Client: The target is the AMP-binding enzyme C-terminal domain-containing protein, from marine sediment metagenome.

Target sequence: MDEDGYITIVDRTKDMIIVSGYKVFSVEVDDKLNKHPAIELCSTVGLPDPDRPGSEIVKLYVLLKKGFEASEETKTDILKFAQENLAKYKVPKIIEILEELPLTSIGKVDKKLLRNK

Starting antibody, heavy-chain and light-chain variable domains: VH: QVQLQESGPGLVAPSQSLSITCTVSGFSLTEFADNWVRQPPGKGLEWLGMILEDGRTYYNSALKSRLSISKDNSKSQVFLKMNSLHTDDTARYYCARTDEEGRDYWGQGTTVTVSS VL: DIVLTQSPASLSASVGETVTITCRASGNIDGKLAWYQQKQGKSPQLLVYYASNLQDGVPSRFSGSGSGTQYSLKINSLQPDDFGSYYCQHKFSVRHTFGGGTKLEIK

Backbone model:
């Protein structure tokens, strides 16, 4: 694990998502969406687009604050917030609410684990 | 060597607030996260919360309404505040720093007694 | 929140014996588990991080293992200095839960 800091620096280029040739940086999306009142913590990853080889789709993993339900209404509200605050190609196509969001030892979201889910 | 030292009030009356300072020395390397943990007499360890490098905080769900963690990086200090104290908040309070490798460094702890 | 269940709650053993303490998580924690030793009157001391990595200065007779939801701490050839309490803790998510502890007593 001595390389976590070094690997993290290298992995910042892997935090880029390519949507139909446009670059989406997950940190930007995460920072903006973390402002949603229902979100405790969220993390954006890219998944291969089954309809467009070589392109990715934006997926958002969400840990909700206490008192919010993991419902379609909550996902729709988060999606609306994303549409109001992000350029269209940056808006998540998939939102998945998790009971636990995996972290590194220093409390950052463990995106490697999320990509491999 | 990384060292952490807690400094607290010792004795506090119920309904008042607890403030504890953790001072960290000898740590110079990488990113870190700081944790607060308590242990009531004769009982186990209870995680209270943490503060991340960027200032984001997370708290024990049962205690969240009474807890606040903050820090002053220029003084290498981390602060715990707990409001509305009860006698069962009597415990030894520890701070602990976790490095990027997942290794922890603990203070010796400070005892806080909540009593009339 | 993920709950950690330690077993046994207490254990008596003789110097020279080998003991194993277990920690079971209510959900997968992907090896993000630490083991601590606490001697009476002292602060907790890290023994093992990330399930199986030994902290610097910890004798090699201590070892951690496990994955998913099942983890163990093994202490070979117990020494008088090993008696005390042992705790597991996960660091998988935003809330870091401790197990209930295991008190290791001399027989």
């Amino acid at each position: 694990m001595d390389e976590d800091g070094y690997i993290t620096i290298v992995d910042r280029t892997k935090d880029m998502i390519i949507v139909s040739g446009y670059k989406v940086f997950s940190v930007e999306v995460d920072d903006k969406l973390n402002k949603h009142p229902a979100i405790e913590l969220c993390s954006t990853v890219g998944l291969p687009d089954p309809d467009r080889p070589g392109s990715e789709i934006v997926k958002l993993y969400v840990l909700l604050k206490k008192g919010f339900e993991a419902s379609e209404e909550t996902k729709t509200d988060i999606l609306k917030f994303a549409q109001e605050n992000l350029a269209k190609y940056k808006v998540p196509k998939i939102i998945e609410i998790l009971e636990e969001l995996p972290l590194t030892s220093i409390g950052k979201v463990d995106k490697k684990l999320l990509r491999n889910k | 060597q990384v060292q952490l030292q807690e400094s607290g009030p010792g004795l506090v009356a119920p309904s008042q607030s607890l403030s504890i300072t953790c001072t960290v020395s000898g740590f110079s390397l990488t990113e870190f996260a700081d944790n607060w943990v308590r242990q009531p007499p004769g009982k186990g360890l209870e995680w209270l919360g943490m503060i991340l490098e960027d200032g984001r905080t997370y708290y024990n769900s049962a205690l969240k309404s009474r807890l606040s963690i903050s820090k002053d990086n220029s003084k290498s200090q981390v602060f715990l505040k707990m409001n509305s104290l009860h006698t069962d908040d009597t415990a030894r309070y520890y701070c602990a720093r976790t490095d990027e490798e997942g290794r922890d460094y603990w203070g010796q702890g400070t005892t806080v007694t909540v009593s009339s | 929140d993920i709950v950690l269940t330690q077993s046994p709650a207490s254990l008596s053993a003789s110097v020279g014996e080998t003991v194993t303490i277990t920690c079971r998580a209510s959900g997968n924690i992907d090896g993000k588990l630490a083991w601590y030793q606490q001697k009476q009157g002292k602060s907790p001391q890290l023994l093992v991080y990330y399930a199986s990595n030994l902290q610097d200065g910890v004798p090699s007779r201590f070892s951690g293992s496990g994955s998913g939801t099942q983890y163990s701490l093994k202490i070979n050839s117990l020494q008088p200095d090993d008696f005390g309490s042992y705790y597991c803790q996960h660091k998988f998510s935003v809330r870091h839960t401790f197990g209930g502890g295991t008190k290791l007593e001399i027989k």

Every statement about binding here rests on a computed judgement of a modelled interface; the structures are predicted too, and nothing has been measured.

What happens with tyrosine in place of heavy-chain Thr98 and tyrosine in place of heavy-chain Gly102, both in CDR-H3?

Consultant: Computed binding goes down sharply, so the starting design remains the current lead. Numbering is sequential along each chain. In the lead, heavy-chain Thr98 rests against the target's Ser105, and the backbone of heavy-chain Gly102 hydrogen-bonds to that same serine. With both tyrosines the model no longer settles on a dependable docked arrangement. Two bulky rings may crowd this spot, though the pair can't be separated here.

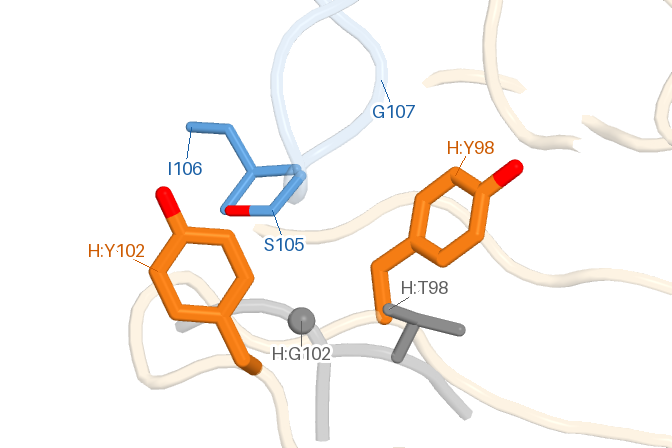
Tyrosine in place of heavy-chain Thr98 and Gly102, near the target's Ser105, Ile106 and Gly107; the old side chains are gray, the new ones orange and the target's residues blue. Dashes in these pictures mark polar contacts in a single prediction; the discussion ignores those that don't recur across predictions.

Client: Next, valine in place of heavy-chain Leu52, in CDR-H2, together with tyrosine in place of light-chain Phe92, in CDR-L3.

Consultant: This variant is predicted to improve binding, and both swaps carry forward in a new current lead. Heavy-chain residue 52 lies against the target's Gly107 before and after. Light-chain residue 92 keeps its place against the target's Glu100 and Pro102, and its backbone-to-backbone hydrogen bond with Leu103. The listed contacts are the same, so they don't explain the gain, nor which swap brings it.

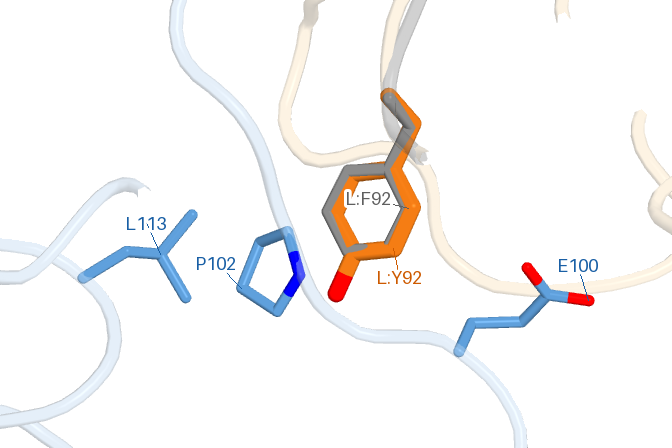
Tyrosine in place of light-chain Phe92, with the target's Glu100, Pro102 and Leu113.

Client: On that lead, how does histidine in place of heavy-chain Tyr58, in CDR-H2, fare alongside leucine in place of light-chain Ser93, in CDR-L3?

Consultant: Binding is predicted to be much weaker, and the current lead stands. Heavy-chain Tyr58 only grazes the target's Glu40 and Leu41, and His58 has no lasting contact at all. Light-chain Ser93 hydrogen-bonds to the target's Glu100 and lies against it; Leu93 merely brushes Glu100, Leu101 and Leu103. Nearby, heavy-chain Glu31 leaves the target's Ile106 and light-chain Ile2 leaves Glu100, while light-chain Lys91 picks up Ser105. Leucine's side chain can't hydrogen-bond, which probably matters beside a glutamate, but the histidine may share the blame.

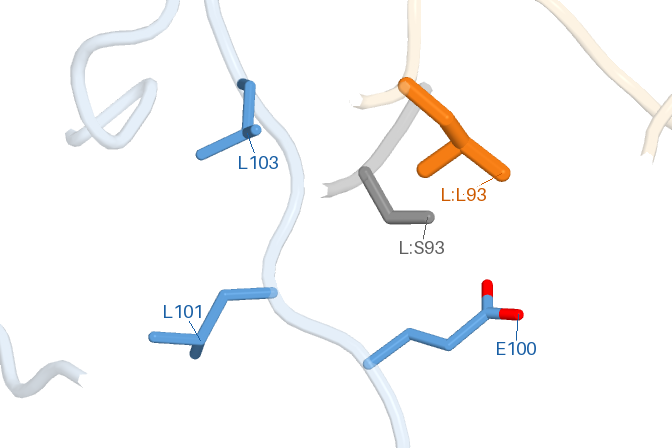
Leucine in place of light-chain Ser93, with the target's Glu100, Leu101 and Leu103.

Client: And arginine in place of heavy-chain Gly102, with phenylalanine put back in place of light-chain Tyr92?

Consultant: Computed binding drops by a large margin, so neither swap is kept. The lead has the Gly102 backbone bonded to the target's Ser105, and light-chain Tyr92 set against Glu100 and Pro102. In the variant, neither residue can be placed with any confidence. A long, charged side chain may be hard to fit where glycine has none, but the tyrosine is lost at the same time, so the blame can't be assigned.

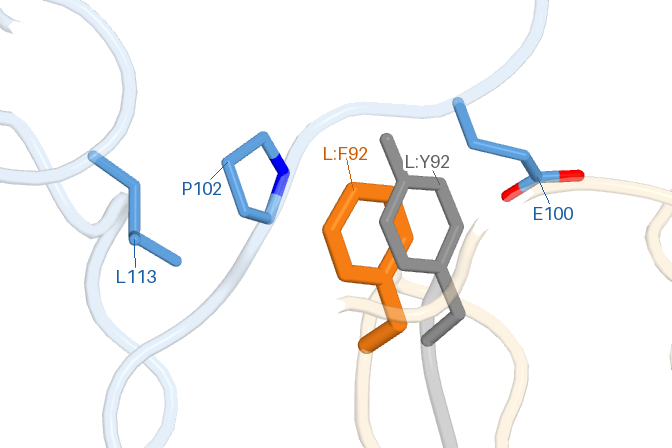
Phenylalanine in place of light-chain Tyr92, with the target's Glu100, Pro102 and Leu113.

Client: Take a single swap: leucine in place of light-chain Val94, in CDR-L3.

Consultant: It is predicted to impair binding severely, and the lead is unchanged. The new leucine still touches what the valine touched, the target's Leu63 and Leu103. The losses are elsewhere: heavy-chain Val52 comes away from Gly107, and light-chain Ser93 no longer lies against Glu100, though light-chain Lys91 gains Ser105. Both side chains are apolar, so size is the likelier problem: the larger leucine may push its surroundings out of place.

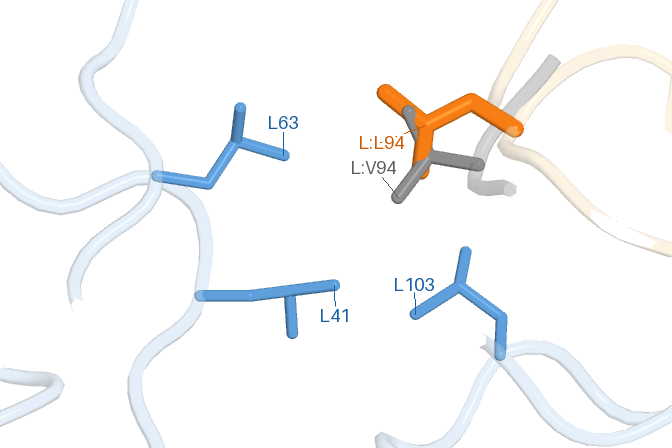
Leucine in place of light-chain Val94, with the target's Leu41, Leu63 and Leu103.

Client: What about threonine in place of heavy-chain Ala33, in CDR-H1, plus leucine in place of heavy-chain Thr98?

Consultant: Another steep fall in computed binding; the lead holds. Before the swaps, Ala33 sits against the target's Ile106 and Thr98 against Ser105. Afterwards the model offers no trustworthy placement for either. Threonine brings a polar group to an apolar isoleucine, and leucine gives up a polar group beside a serine. Either mismatch could contribute, and this variant doesn't say which.

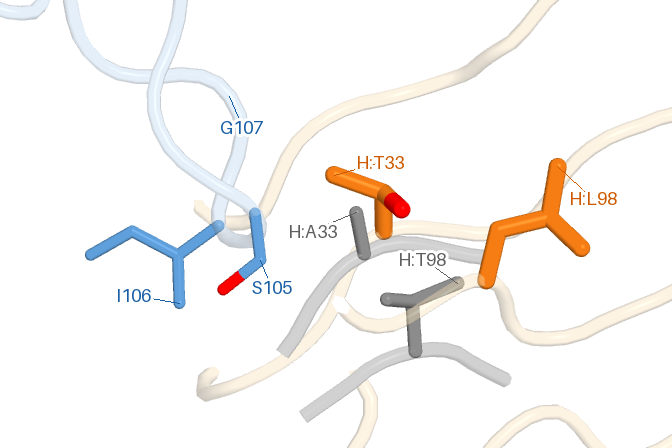
Threonine in place of heavy-chain Ala33 and leucine in place of heavy-chain Thr98, with the target's Ser105, Ile106 and Gly107.

Client: Positions 58 and 93 again, now with asparagine in place of heavy-chain Tyr58 and asparagine in place of light-chain Ser93.

Consultant: Computed binding goes down, clearly though less drastically than with histidine and leucine there, and the lead stays. Asn58 loses even the light touch of Tyr58. Asn93 keeps the hydrogen bond to the target's Glu100 but no longer lies against it. The whole antibody also settles differently: heavy-chain Glu31 moves from Ile106 to Lys108, and the backbones of heavy-chain Asp99 and Glu100 lose their hydrogen bonds to Ser105. New contacts from heavy-chain Arg56 to the Gly107 backbone and from light-chain His96 to Ser105 don't seem to make up for that.

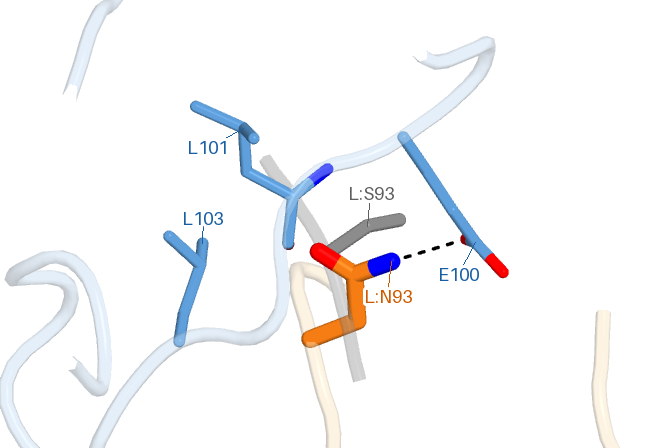
Asparagine in place of light-chain Ser93, with the target's Glu100, Leu101 and Leu103.

Client: Now isoleucine in place of heavy-chain Glu100, in CDR-H3.

Consultant: Binding is predicted to stay about level, so the swap isn't adopted. Ile100 does what Glu100 does: its backbone hydrogen-bonds to the target's Ser105 and its side chain rests against Ile106. The acidic charge seems to do little here, which fits a residue whose polar bond comes from its backbone.

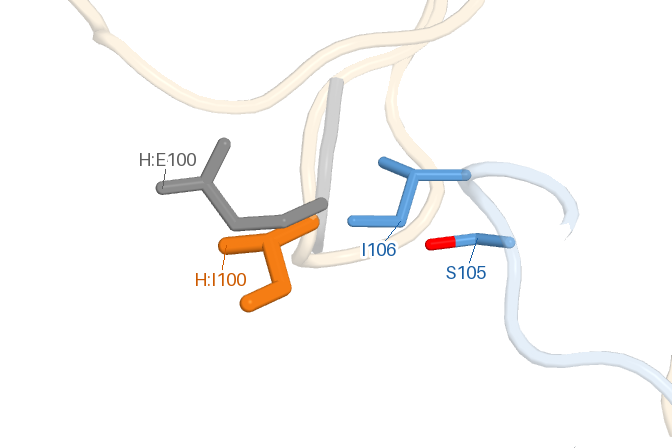
Isoleucine in place of heavy-chain Glu100, with the target's Ser105 and Ile106.

Client: Try isoleucine in place of heavy-chain Gly102, on its own.

Consultant: Computed binding collapses, and the glycine remains in the lead. Its backbone hydrogen bond to the target's Ser105 disappears along with any reliable docked arrangement. This time no partner swap clouds the result. Tyrosine, arginine and isoleucine differ in chemistry but are all far larger than glycine, so lack of room is the likeliest common cause.

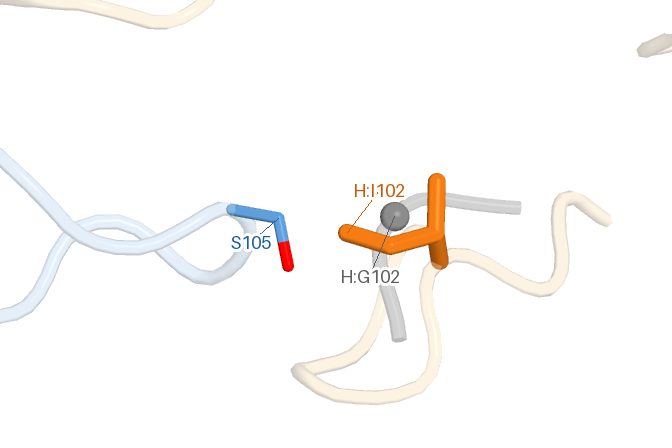
Isoleucine in place of heavy-chain Gly102, with the target's Ser105.

Client: And leucine in place of heavy-chain Ala33?

Consultant: This one is predicted to improve binding, and Leu33 joins the current lead. Like the alanine, it lies against the target's Ile106, probably covering more of that apolar side chain because it is larger. Heavy-chain Tyr58 now rests against Glu40, and the light-chain Ser93 side chain gains a hydrogen bond to the Leu101 backbone. Light-chain Val94 gives up its contact with Leu103.

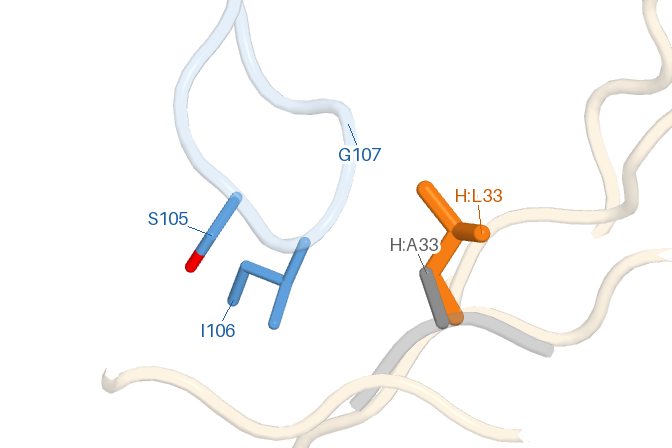
Leucine in place of heavy-chain Ala33, with the target's Ser105, Ile106 and Gly107.

Client: With Leu33 in place, consider phenylalanine in place of light-chain Tyr50, in CDR-L2.

Consultant: There is next to no change in computed binding, and Tyr50 stays. The tyrosine only skims the target's Thr104 and Ser105; the phenylalanine skims Ser105 alone. With so slight a contact, losing the hydroxyl probably costs little. Oddly, the backbone hydrogen bonds from heavy-chain Asp99 and Glu100 to Ser105 also vanish, and the contacts don't show why that goes unpunished.

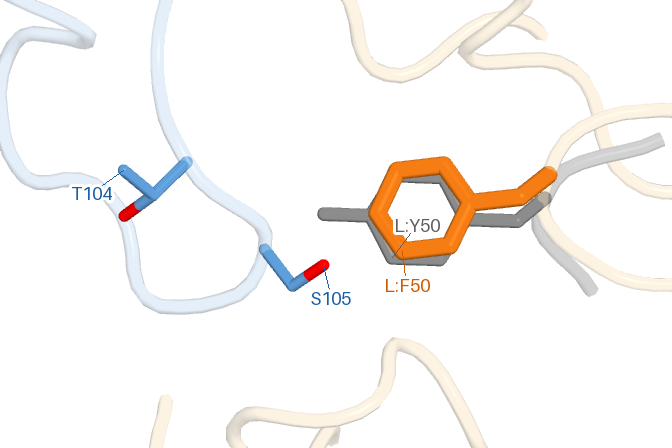
Phenylalanine in place of light-chain Tyr50, with the target's Thr104 and Ser105.

Client: Glycine in place of heavy-chain Leu33, then, with tyrosine in place of light-chain Asp30, in CDR-L1?

Consultant: The pair is predicted to impair binding, and the lead keeps both of its residues. Gly33 scarcely reaches the target's Ile106, where Leu33 lies firmly, and heavy-chain Glu31 lets go of Ile106 too. Light-chain residue 30 rests against Leu113 either way. Heavy-chain Tyr58 trades Glu40 for Leu103, light-chain Ser93 loses its bond to the Leu101 backbone, and heavy-chain Met50 and light-chain Val94 gain Gly107 and Leu103. The missing apolar side chain at 33 is a plausible cause, though the tyrosine could contribute.

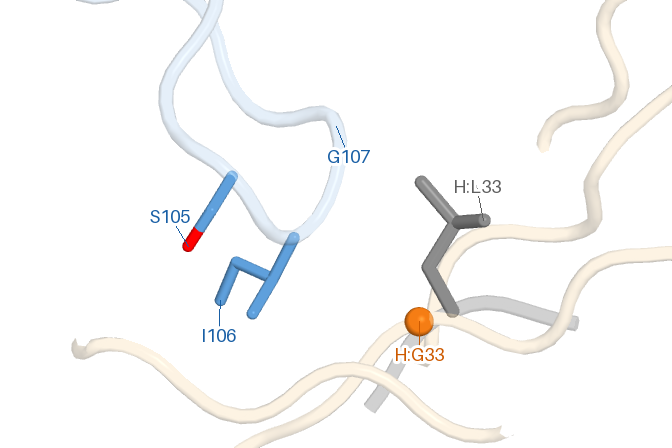
Glycine in place of heavy-chain Leu33, with the target's Ser105, Ile106 and Gly107.

Client: Two acids in CDR-H2: glutamine in place of heavy-chain Glu53 and asparagine in place of heavy-chain Asp54.

Consultant: Computed binding hardly moves, and the acids remain. Glu53 just brushes the target's Lys108, and Gln53 doesn't hold even that. Residue 54 has no lasting contact in either form. Charges this loosely engaged probably add little.

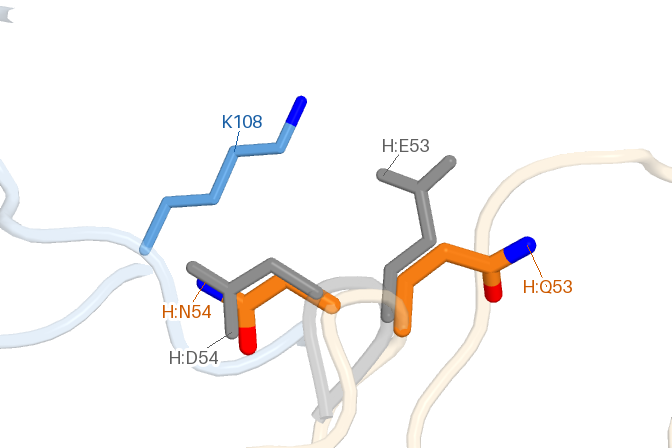
Glutamine in place of heavy-chain Glu53 and asparagine in place of heavy-chain Asp54, with the target's Lys108.

Client: What does valine in place of light-chain Asp30 do?

Consultant: Binding is predicted to be much the same, so the aspartate stays. Both side chains lie against the target's Leu113. An apolar valine might look better suited to a leucine than an acid does, yet no gain appears, and the contacts don't say why.

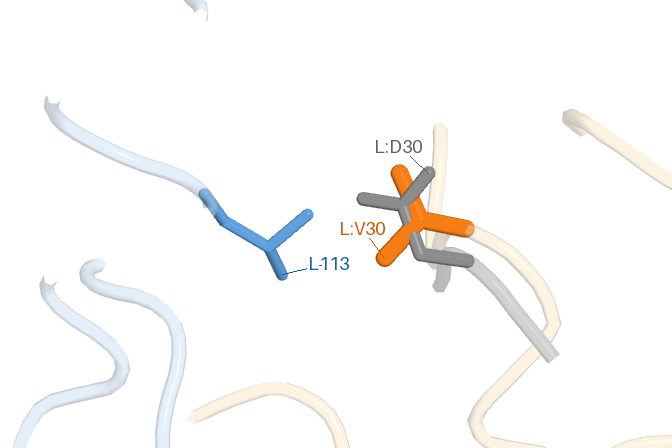
Valine in place of light-chain Asp30, with the target's Leu113.

Client: Lysine in place of heavy-chain Arg56, in CDR-H2, and leucine in place of heavy-chain Glu101, in CDR-H3?

Consultant: Together they leave computed binding roughly where it was, and neither is adopted. Arg56 glances off the target's Asp31, Asn34 and Leu41, whereas Lys56 settles against Leu41. Residue 101 only grazes Ser105 as glutamate or as leucine. Lysine keeps the positive charge, and both original contacts are light, which may be why so little changes.

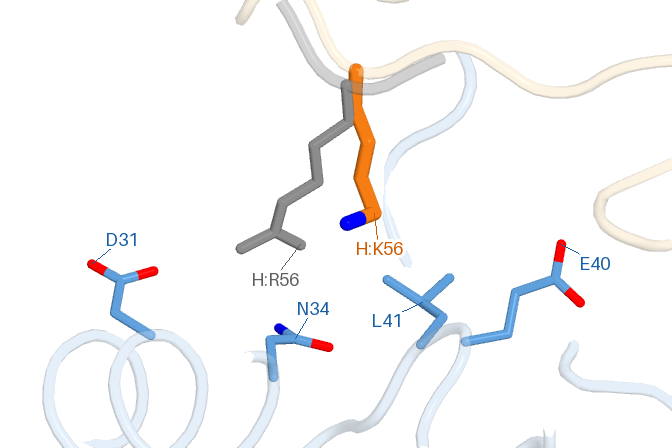
Lysine in place of heavy-chain Arg56, with the target's Asp31, Asn34, Glu40 and Leu41.

Client: Next is glycine in place of light-chain Arg95, in CDR-L3.

Consultant: Computed binding goes down, and the arginine is retained. Arg95 forms a salt bridge with the target's Glu40, although it also sits near the like-charged Lys66. Gly95 makes no lasting contact. Heavy-chain Tyr58 also leaves Glu40, light-chain Ser93 loses its bond to the Leu101 backbone, and light-chain Val94 leaves Leu63. Losing the positive charge opposite Glu40 is the likely root of the decline.

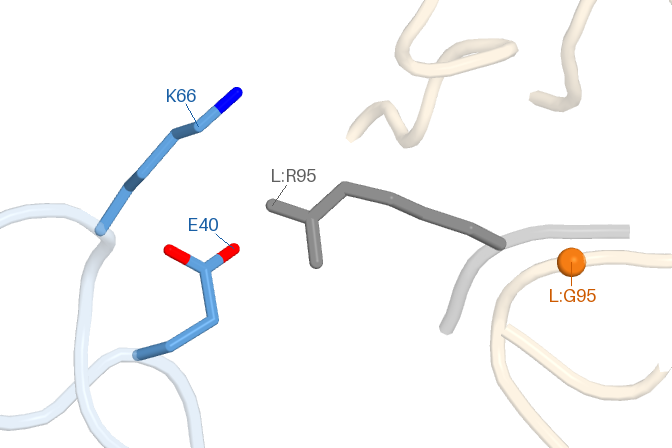
Glycine in place of light-chain Arg95, with the target's Glu40 and Lys66.

Client: How about valine in place of heavy-chain Thr98, with alanine in place of light-chain Tyr92?

Consultant: A large predicted loss of binding, so the lead is untouched. Thr98 rests against the target's Ser105; Tyr92 covers Glu100 and Pro102 and shares a backbone-to-backbone bond with Leu103. None of this survives in a form the model trusts. Alanine removes the whole aromatic ring, a likely contributor, but valine also replaces the polar threonine, so the two effects stay entangled.

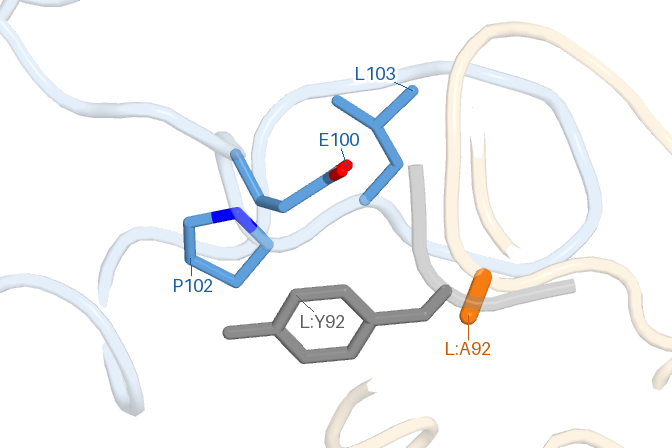
Alanine in place of light-chain Tyr92, with the target's Glu100, Pro102 and Leu103.

Client: And glutamate in place of heavy-chain Val52?

Consultant: It is predicted to impair binding badly, and Val52 stays. The valine lies against the target's Gly107; with glutamate, the docked arrangement can no longer be relied on. Leucine and valine both hold this place, so the likely trouble is a charge where a modest apolar side chain fits.

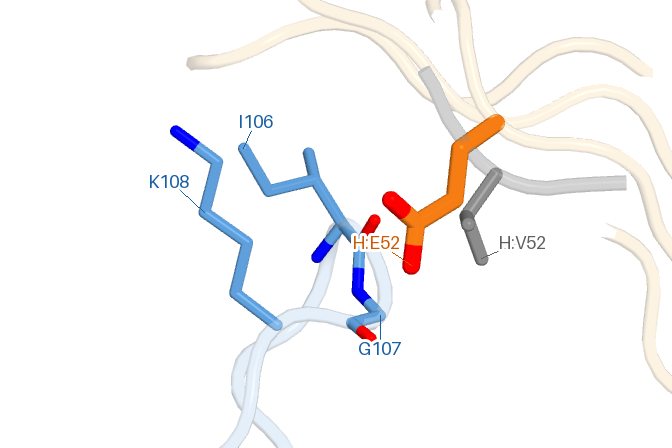
Glutamate in place of heavy-chain Val52, laid onto the earlier design's pose, with the target's Ile106, Gly107 and Lys108.

Client: Which design comes out best overall?

Consultant: The current lead, which carries three swaps from the start: leucine in place of heavy-chain Ala33, valine in place of heavy-chain Leu52, and tyrosine in place of light-chain Phe92. Its computed binding is far better than the starting design's, though the model is only moderately confident in the interface.

Final design: VH: QVQLQESGPGLVAPSQSLSITCTVSGFSLTEFLDNWVRQPPGKGLEWLGMIVEDGRTYYNSALKSRLSISKDNSKSQVFLKMNSLHTDDTARYYCARTDEEGRDYWGQGTTVTVSS VL: DIVLTQSPASLSASVGETVTITCRASGNIDGKLAWYQQKQGKSPQLLVYYASNLQDGVPSRFSGSGSGTQYSLKINSLQPDDFGSYYCQHKYSVRHTFGGGTKLEIK

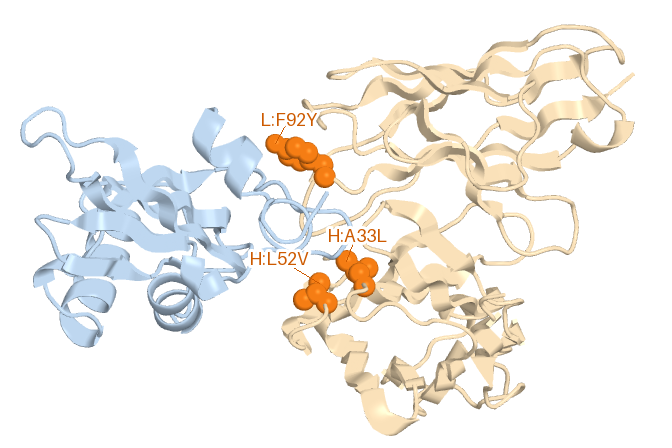
The whole final complex, with the target pale blue, the antibody pale orange and the side chains that differ from the start shown as orange spheres.

Client: So what does this target want from a binder?

Consultant: The predictions favor an antibody that follows the target's loop from Glu100 to Lys108, with light-chain support at Glu40 and Leu63.

On the heavy chain, position 33 wants an apolar side chain with some reach, and leucine does better than alanine against Ile106. Position 52 wants a modest apolar residue beside Gly107, not a charge. Position 102 should stay glycine, since every larger residue tried there goes with a steep loss. Thr98 is best left alone, with a caveat: tyrosine, leucine and valine all fail there, but always beside a second swap.

On the light chain, position 94 favors valine over the larger leucine, and position 95 favors a positive charge facing Glu40. An aromatic residue at 92 looks valuable, with tyrosine in the best design, although no variant tests it alone. Serine at 93 bonds to Glu100, and both replacements do worse, each paired with a change at heavy-chain Tyr58. Heavy-chain Glu31 and light-chain Lys32 form salt bridges with Lys108 and Asp110; neither is ever swapped, so their worth is only inferred.

Other places look tolerant: heavy-chain Glu100 to isoleucine, light-chain Asp30 to valine, light-chain Tyr50 to phenylalanine, and the paired changes at heavy-chain 53 with 54 and 56 with 101. What to avoid is bulk at heavy-chain 102 or light-chain 94, charge at heavy-chain 52, and the loss of side chains that already hold Ile106 or Glu40.